Target, a DUF4440 domain-containing protein from Rhodobacterales: MTENKWDEPERLSEILEQEHRVWQALVAGDAITDNEALHADFLGVYPSGFATRTDHVAQLTKGPSVQSYTISEPRLLDLGKCHQCLSYRASFIRPGETAEQVMYVSSIWRQQNGAWINIFSQDTPADAKNGGA

Starting design, a 93-residue minibinder: NVISKKEVKKLVKQIRDLMYYMIYLLNKGASNISFQDFFKLNRLLRKLKKEAKKKDYKKADKVRKKIVKELKKLKKKGDKKLRKIIEKILKEQ

Predicted starting complex, target first:
């Protein structure tokens, strides 16, 4: 087991639980939980472009946006007293599809009034070795 | 007997070491350990630390007993190495 000095299990558990709550909201089509987890000024950076909290929640207007997911390889980057950046590998399947997709996600969580709220998320699609790499 | 300050510090360290191994198991997907198991154990650890910081060792001991119950459940779900780690902790409780 490799030591990771920026990855204390207690803080990792707190932040990762919040990240899972958002993913579970996407699986359930739970727009209320999704909206509550995100800051009003949330910035998402996705292959499709920039997204606001409203844009993120809107993906649930037709129901769930994720069929299933797993999170692996999580790590934290300490950004100061009230901010933590969680990065991890996500494997997921879109509703109605069978193909697994993989991406690397970075999410920044801010601690406000005793709760964690998501202020930023960025998805980096995993390299599928485009063009015969 | 009610858990002492020194015993809390030892148990906290032992649970943290266990949580590091649980991260490994979660990343491998090779056990029945879930992220919910990991989160629950962390909530108990936080409560143990909080009660000990307040010097409320009666409440800390109640939390220790809850940790023991959770460890027994985890022992049944983990691999052989997780079981050995947990048995070492339980021997001292």
């Amino acid at each position: 087991m490799t030591e990771n000095k920026w990855d204390e299990p207690e803080r990792l558990s707190e932040i990762l639980e919040q990240e899972h709550r958002v993913w579970q909201a996407l699986v359930a089509g739970d727009a209320i939980t999704d909206n509550e987890a995100l800051h009003a000024d949330f910035l998402g950076v996705y292959p499709s472009g920039f997204a606001t909290r409203t844009d993120h929640v809107a993906q649930l207007t037709k129901g769930p946006s994720v069929q299933s997911y797993t999170i692996s390889e999580p790590r934290l980057l300490d950004l100061g007293k009230c901010h933590q950046c969680l990065s991890y590998r996500a494997s997921f399947i879109r509703p109605g599809e069978t193909a697994e997709q993989v991406m690397y996600v970075s999410s920044i969580w801010r601690q406000q009034n005793g709760a964690w709220i998501n202020i930023f998320s960025q998805d980096t699609p995993a390299d599928a070795k485009n063009g015969g790499a | 007997n009610v858990i002492s300050k020194k015993e809390v510090k030892k148990l906290v360290k032992q649970i943290r070491d266990l949580m590091y191994y649980m991260i490994y198991l979660l990343n491998k997907g090779a056990s029945n350990i879930s992220f919910q198991d990991f989160f629950k154990l962390n909530r108990l650890l936080r409560k143990l630390k909080k009660e000990a910081k307040k010097k409320d060792y009666k409440k800390a001991d109640k939390v220790r007993k809850k940790i023991v119950k959770e460890l027994k459940k985890l022992k049944k779900k983990g691999d052989k190495k997780l079981r050995k780690i947990i048995e070492k902790i339980l021997k001292e409780q």

The site centres on a target helix that presents acidic Glu10, Glu14 and Glu17 alongside Pro9, Leu12, Ser13, Leu16 and His20. It extends to the preceding loop and to a strand-and-loop stretch from Tyr69 to Arg75. The binder meets this surface with its first two helices.

All structures and effects described here come from computational prediction, and none is measured. Each round mutates the working design, meaning the best binder so far.

## Round 1: positions 35 and 38

Mutating phenylalanine 35 to methionine and phenylalanine 38 to leucine, both in the second helix, gives a predicted improvement. Met35 keeps the contacts with target Leu16 and His20 and also reaches Ile71, perhaps helped by its flexibility. Leu38 rests against target Ser13, as the ring did. Contacts along the binder's first helix also change, and neither mutation can be credited alone. Both are carried forward.

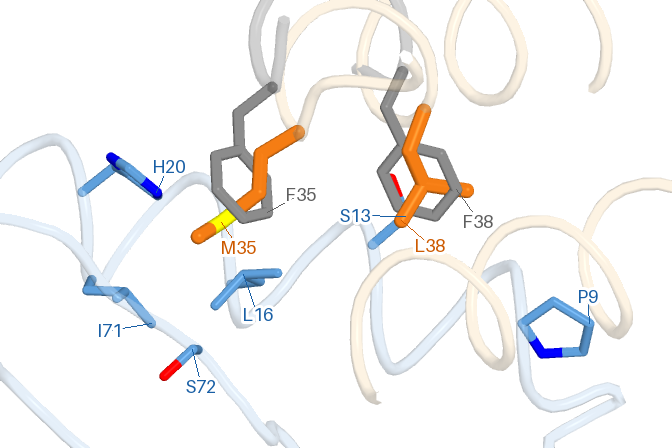
Phenylalanine 35 to methionine and phenylalanine 38 to leucine, with old side chains gray, new ones orange, and target residues including Ser13, Leu16, His20 and Ile71 blue. Throughout, dashed lines are the polar contacts of just the one model drawn; the text counts only contacts that most of the models share.

## Round 2: position 27

After mutation of asparagine 27 to serine in the first helix, predicted binding is greatly reduced. Asn27 only grazes target Glu73 and Pro74, yet the variant cannot be placed reliably on the target. Such light contacts do not explain so large a loss. Asn27 stays.

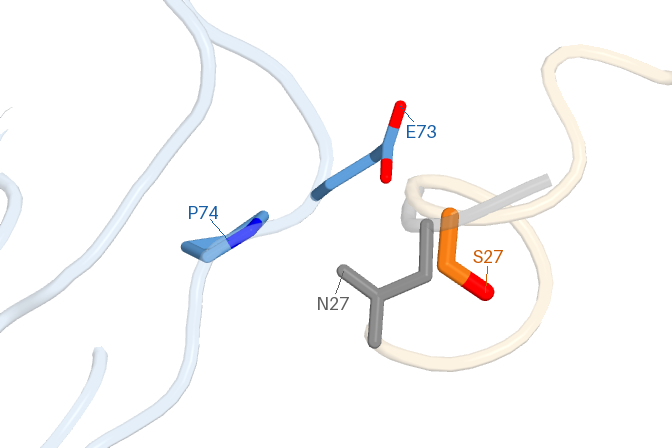
Asparagine 27 to serine, overlaid on the earlier pose beside target Glu73 and Pro74.

## Round 3: position 35

Compared with the working design, methionine 35 to threonine is predicted to reduce affinity sharply. Met35 lies against target Leu16, His20 and Ile71, whereas the variant has no dependable bound arrangement. In these surroundings, the shorter, branched side chain may be unable to span the patch. The mutation is dropped.

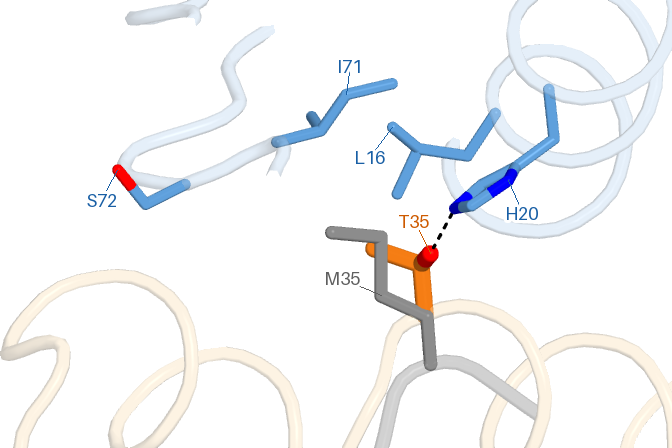
Methionine 35 to threonine, near target Leu16, His20 and Ile71.

## Round 4: position 16

Mutation of arginine 16 to alanine severely undermines the modelled interaction. From the first helix, Arg16 touches target Asp7, Pro9 and Glu10 and forms a salt bridge with Glu10. Alanine has neither the reach nor the charge for this, which may be why the variant's placement becomes uncertain. Arg16 is retained.

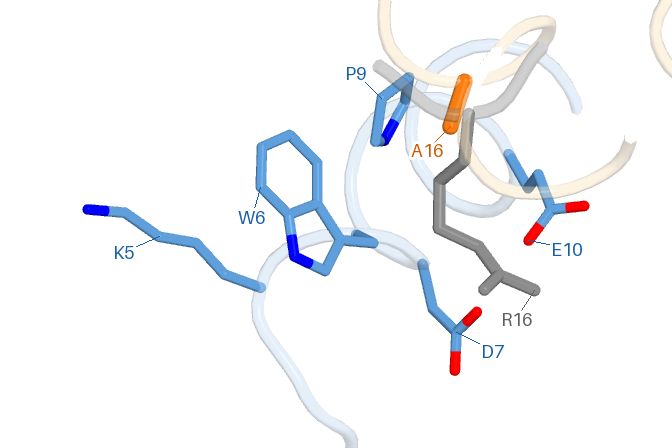
Arginine 16 to alanine, near target Asp7, Pro9 and Glu10.

## Round 5: position 20

Predicted binding improves after mutation of tyrosine 20 to arginine in the first helix. Tyr20 contacts target Lys5 and Pro9 and hydrogen-bonds to the Lys5 backbone. Arg20 keeps the Pro9 contact and forms a salt bridge with target Glu3. A positive charge plausibly suits this acidic end of the target, although binder Arg16 and Met19 lose some packing. Arg20 joins the working design.

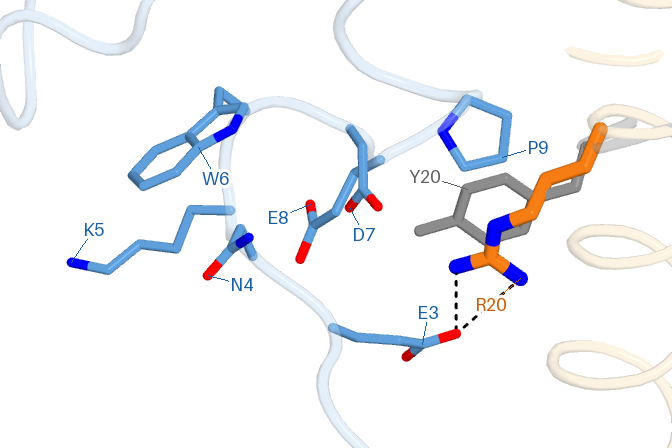
Tyrosine 20 to arginine, with the target segment from Glu3 to Pro9.

## Round 6: position 16

Arginine 16 to alanine, now with Arg20 present, is a predicted setback. The salt bridge to target Glu10 disappears, and Ala16 merely brushes target Trp6, Pro9 and Glu10, though binder Met19 gains contact with Glu10. The penalty is smaller than in round 4, possibly because nearby Arg20 supplies some of the missing charge. Arg16 again stays.

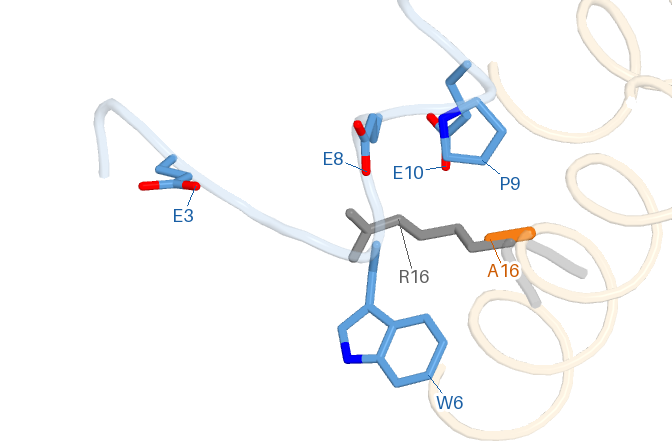
Arginine 16 to alanine, near target Trp6, Pro9 and Glu10.

## Round 7: position 42

After mutation of asparagine 42 to glutamate in the second helix, computed binding is much weaker. Asn42 sits against target Glu10 and Ser13 and hydrogen-bonds to the Glu10 backbone, while the variant yields no trustworthy complex. A charged glutamate side chain cannot donate a hydrogen bond and is probably repelled by the acidic target helix. The mutation is discarded.

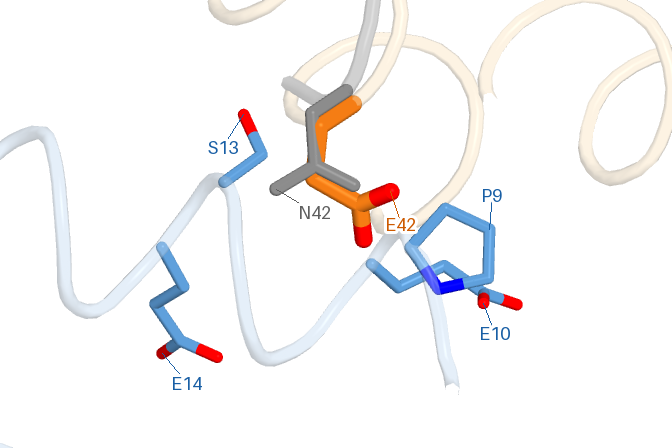
Asparagine 42 to glutamate, overlaid on the earlier pose beside target Glu10, Ser13 and Glu14.

## Round 8: positions 27 and 42

Together, asparagine 27 to glutamine and asparagine 42 to arginine are predicted to reduce affinity. The hydrogen bond from binder position 27 moves from the backbone of target Glu73 to that of Pro74. Arg42 gives up the bond to the target Glu10 backbone but reaches Glu14 and forms a salt bridge with Glu17, while binder Arg46 loses its bridge to Glu14. The new charge pair may simply replace an existing one. The effects of the mutations cannot be separated, and neither is kept.

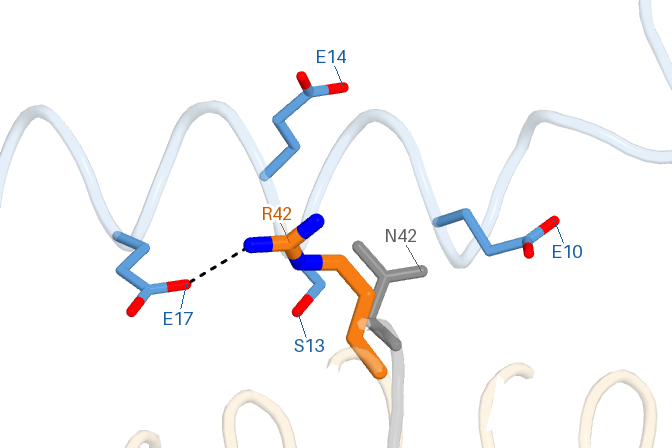
Asparagine 42 to arginine, with target Glu10, Ser13, Glu14 and Glu17.

## Round 9: position 27

Asparagine 27 to serine, repeated with Arg20 in place, strongly undermines the predicted interaction. Here Asn27 hydrogen-bonds to the backbone of target Glu73, and the variant again lacks a well-defined position. Serine may be too short to reach this loop. The working design is unchanged.

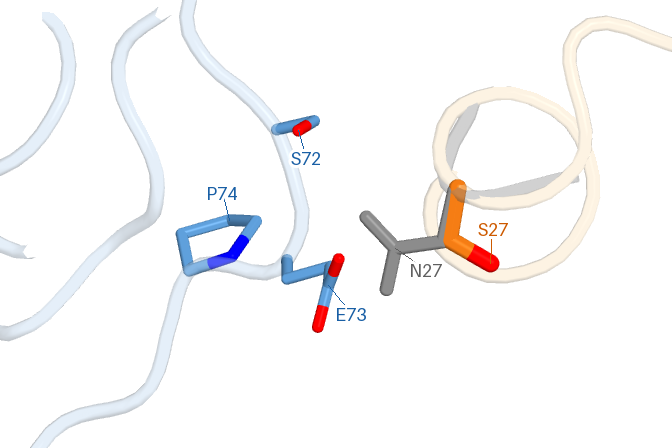
Asparagine 27 to serine, overlaid on the earlier pose beside target Ser72, Glu73 and Pro74.

## Round 10: position 39

Modelled binding improves after mutation of phenylalanine 39 to valine in the second helix. Val39 retains contact with target Leu16 and Glu17 but no longer reaches His20. Elsewhere, binder Leu26 gains a backbone-to-backbone hydrogen bond with target Glu73 and contact with Pro74, and binder Asn27 settles against Glu73.

The smaller side chain may let the binder sit closer to that loop. This appears to outweigh losing the Asn42 hydrogen bond to target Glu10 and the Arg46 salt bridge to target Glu14. Val39 is carried forward.

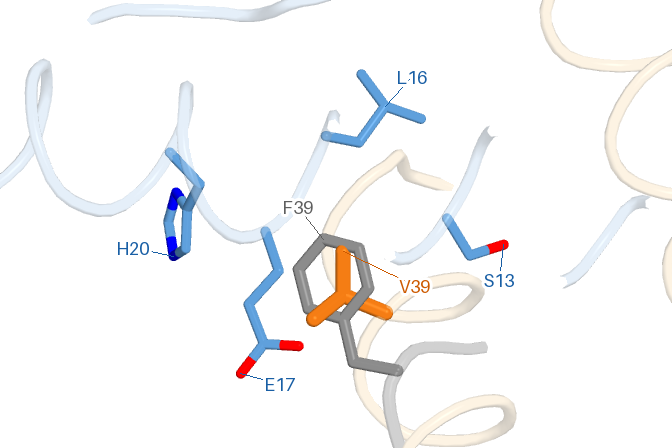
Phenylalanine 39 to valine, near target Leu16, Glu17 and His20.

## Round 11: positions 36 and 39

Glutamine 36 to aspartate, combined with valine 39 to tyrosine, is a large predicted setback. In the working design, Gln36 touches target His20, and Val39 touches target Leu16 and Glu17. No reliable complex emerges for the variant. Restored bulk at position 39 or added negative charge near an acidic surface could be responsible. Both mutations are dropped.

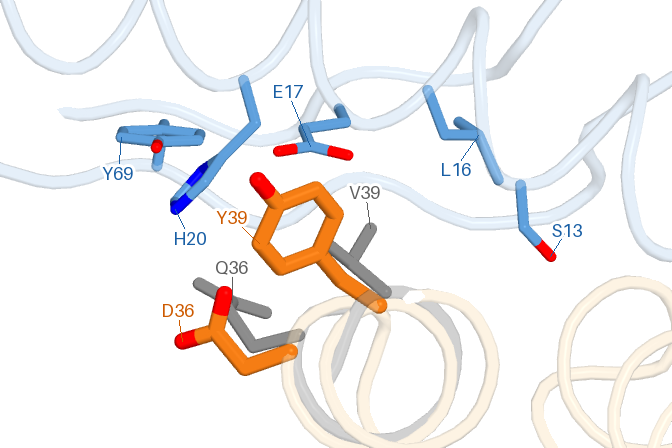
Glutamine 36 to aspartate and valine 39 to tyrosine, overlaid on the earlier pose near target Leu16, Glu17 and His20.

## Round 12: position 42

After mutation of asparagine 42 to arginine alone, expected binding is greatly reduced. Asn42 touches only target Ser13, whereas Arg42 hydrogen-bonds to Ser13, contacts Glu10 and Glu14, and pairs with Glu17. However, the binder shifts: its Leu26 loses hold of target Glu73 and Pro74, and its Asn27 no longer rests against Glu73. Richer local contacts seem to come at the expense of the fit along the loop. Asn42 stays.

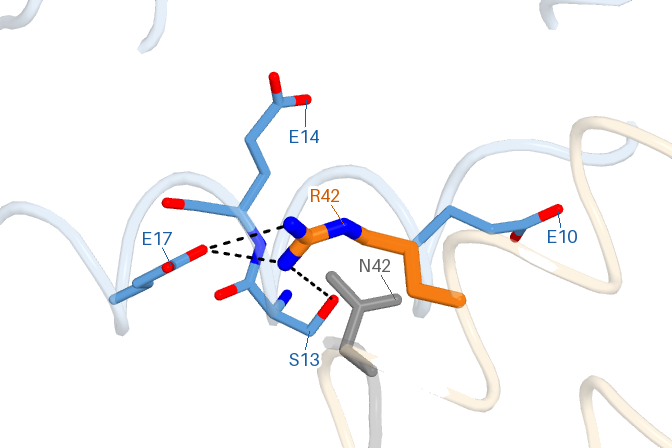
Asparagine 42 to arginine, beside target Glu10, Ser13, Glu14 and Glu17.

## Round 13: positions 20 and 26

Arginine 20 to methionine and leucine 26 to phenylalanine, both in the first helix, are together predicted to lower affinity steeply. Arg20 now lies against target Trp6 and Pro9, while Leu26 touches target Pro74 and bonds through its backbone to Glu73. The variant's binding mode is unresolved. Lost charge or a ring crowding the loop might account for this, but neither is tested alone. Neither mutation is kept.

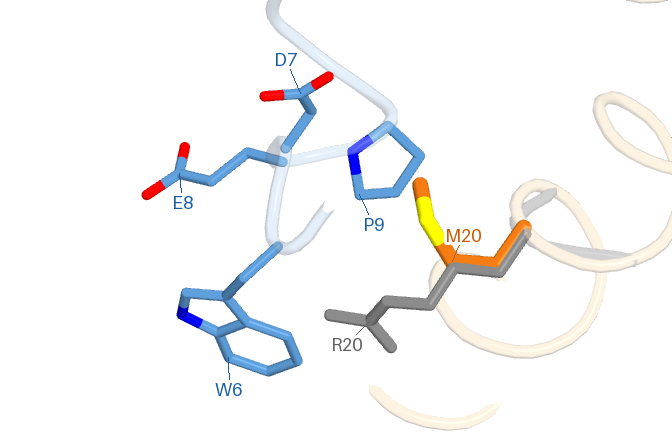
Arginine 20 to methionine, overlaid on the earlier pose beside target Trp6 to Pro9.

## Round 14: position 46

Mutation of arginine 46 to glycine greatly weakens the computed interaction. At this stage Arg46 forms a salt bridge with target Glu17, and without it the binder cannot be positioned with confidence. Glycine removes the charge and may also destabilize the second helix through its backbone flexibility. Arg46 is retained.

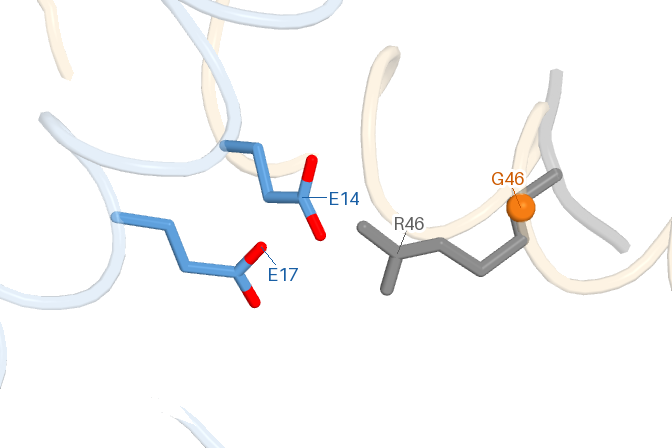
Arginine 46 to glycine, near target Glu14 and Glu17.

## Round 15: position 35

With Arg20 and Val39 now present, mutation of methionine 35 to threonine improves predicted binding. Thr35 keeps the contacts with target Leu16, His20 and Ile71, adds Pro74, and hydrogen-bonds to His20 and the Ile71 backbone. Binder Asn27 gains a hydrogen bond to the Pro74 backbone, while binder Leu26 loses its Pro74 contact.

The same mutation is strongly disfavored in round 3. Replacing bulky Phe39, one helical turn away, may be what lets the threonine hydroxyl approach its partners, although a contribution from Arg20 is not excluded. Thr35 joins the working design.

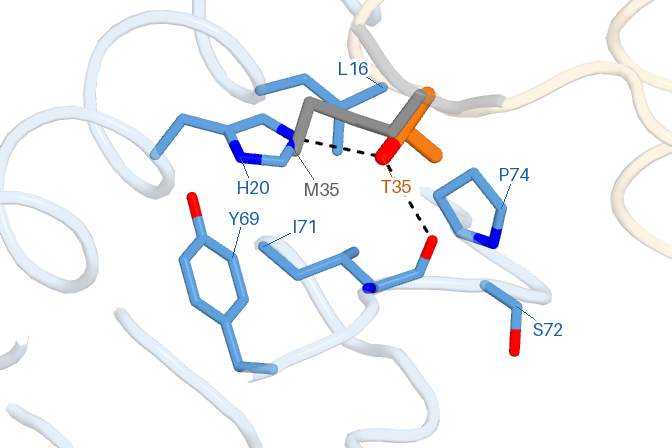
Methionine 35 to threonine, with target Leu16, His20, Ile71 and Pro74.

## Round 16: position 35

Threonine 35 to tryptophan is a major predicted setback. Trp35 still touches target Leu16 and Pro74 but loses the packing and hydrogen bonds with His20 and Ile71. Binder Leu26 and Asn27 also lose their hydrogen bonds to the target loop's backbone, suggesting that the large ring props the surfaces apart. Thr35 stays.

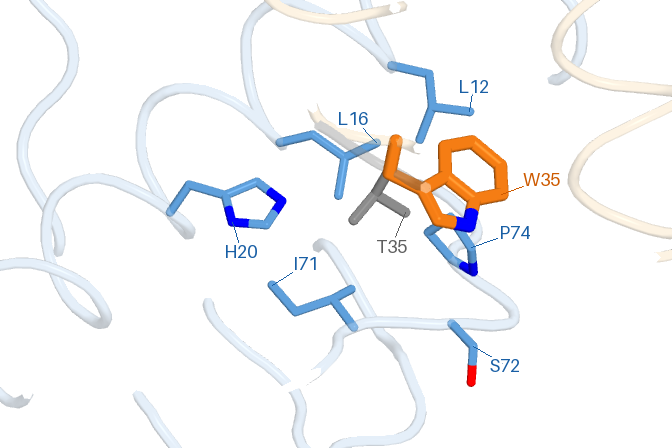
Threonine 35 to tryptophan, near target Leu16, His20, Ile71 and Pro74.

## The resulting design

The best design overall comes from round 15. Relative to the start, it carries tyrosine 20 to arginine, phenylalanine 35 to threonine, phenylalanine 38 to leucine and phenylalanine 39 to valine. Its predicted binding is far better, and its interface is modelled with confidence.

Final sequence: NVISKKEVKKLVKQIRDLMRYMIYLLNKGASNISTQDLVKLNRLLRKLKKEAKKKDYKKADKVRKKIVKELKKLKKKGDKKLRKIIEKILKEQ

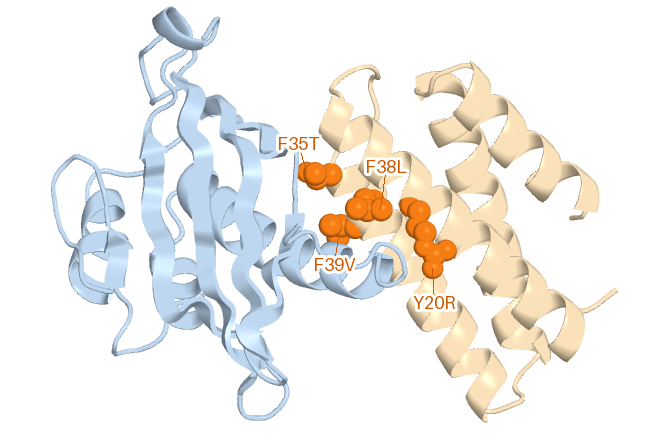
The whole final complex, with the target pale blue, the binder pale orange, and side chains that differ from the start as orange spheres.

## What the target wants from a binder

Along the target's acidic surface, the predictions favor positive charge at particular binder positions. Arg16 and Lys49 pair with target Glu10, and Arg43 with target Glu17, although of these only Arg16 is tested. Arginine is also preferred at positions 20 and 46, even though neither retains a salt bridge in the final model. Binder Met19 and Ile23, both untested, provide nonpolar cover around target Pro9 and Leu12.

Near target Leu16 and His20, the predictions favor compact side chains: valine at binder position 39 and, with Val39 and Arg20 present, a hydrogen-bonding threonine at 35. These appear to help binder Leu26 and Asn27 engage the target from Glu73 to Arg75. Opposite target Ser13, leucine is accommodated at 38, and neutral asparagine is preferred at 42.

The predictions disfavor trimming Arg16, Asn27 or Arg46, placing tryptophan at 35, and putting either glutamate or arginine at 42. Asp36 with Tyr39, and Met20 with Phe26, are disfavored as pairs. Across this site, preserving the fit to both the target helix and the neighbouring loop appears to matter more than adding contacts at any one position.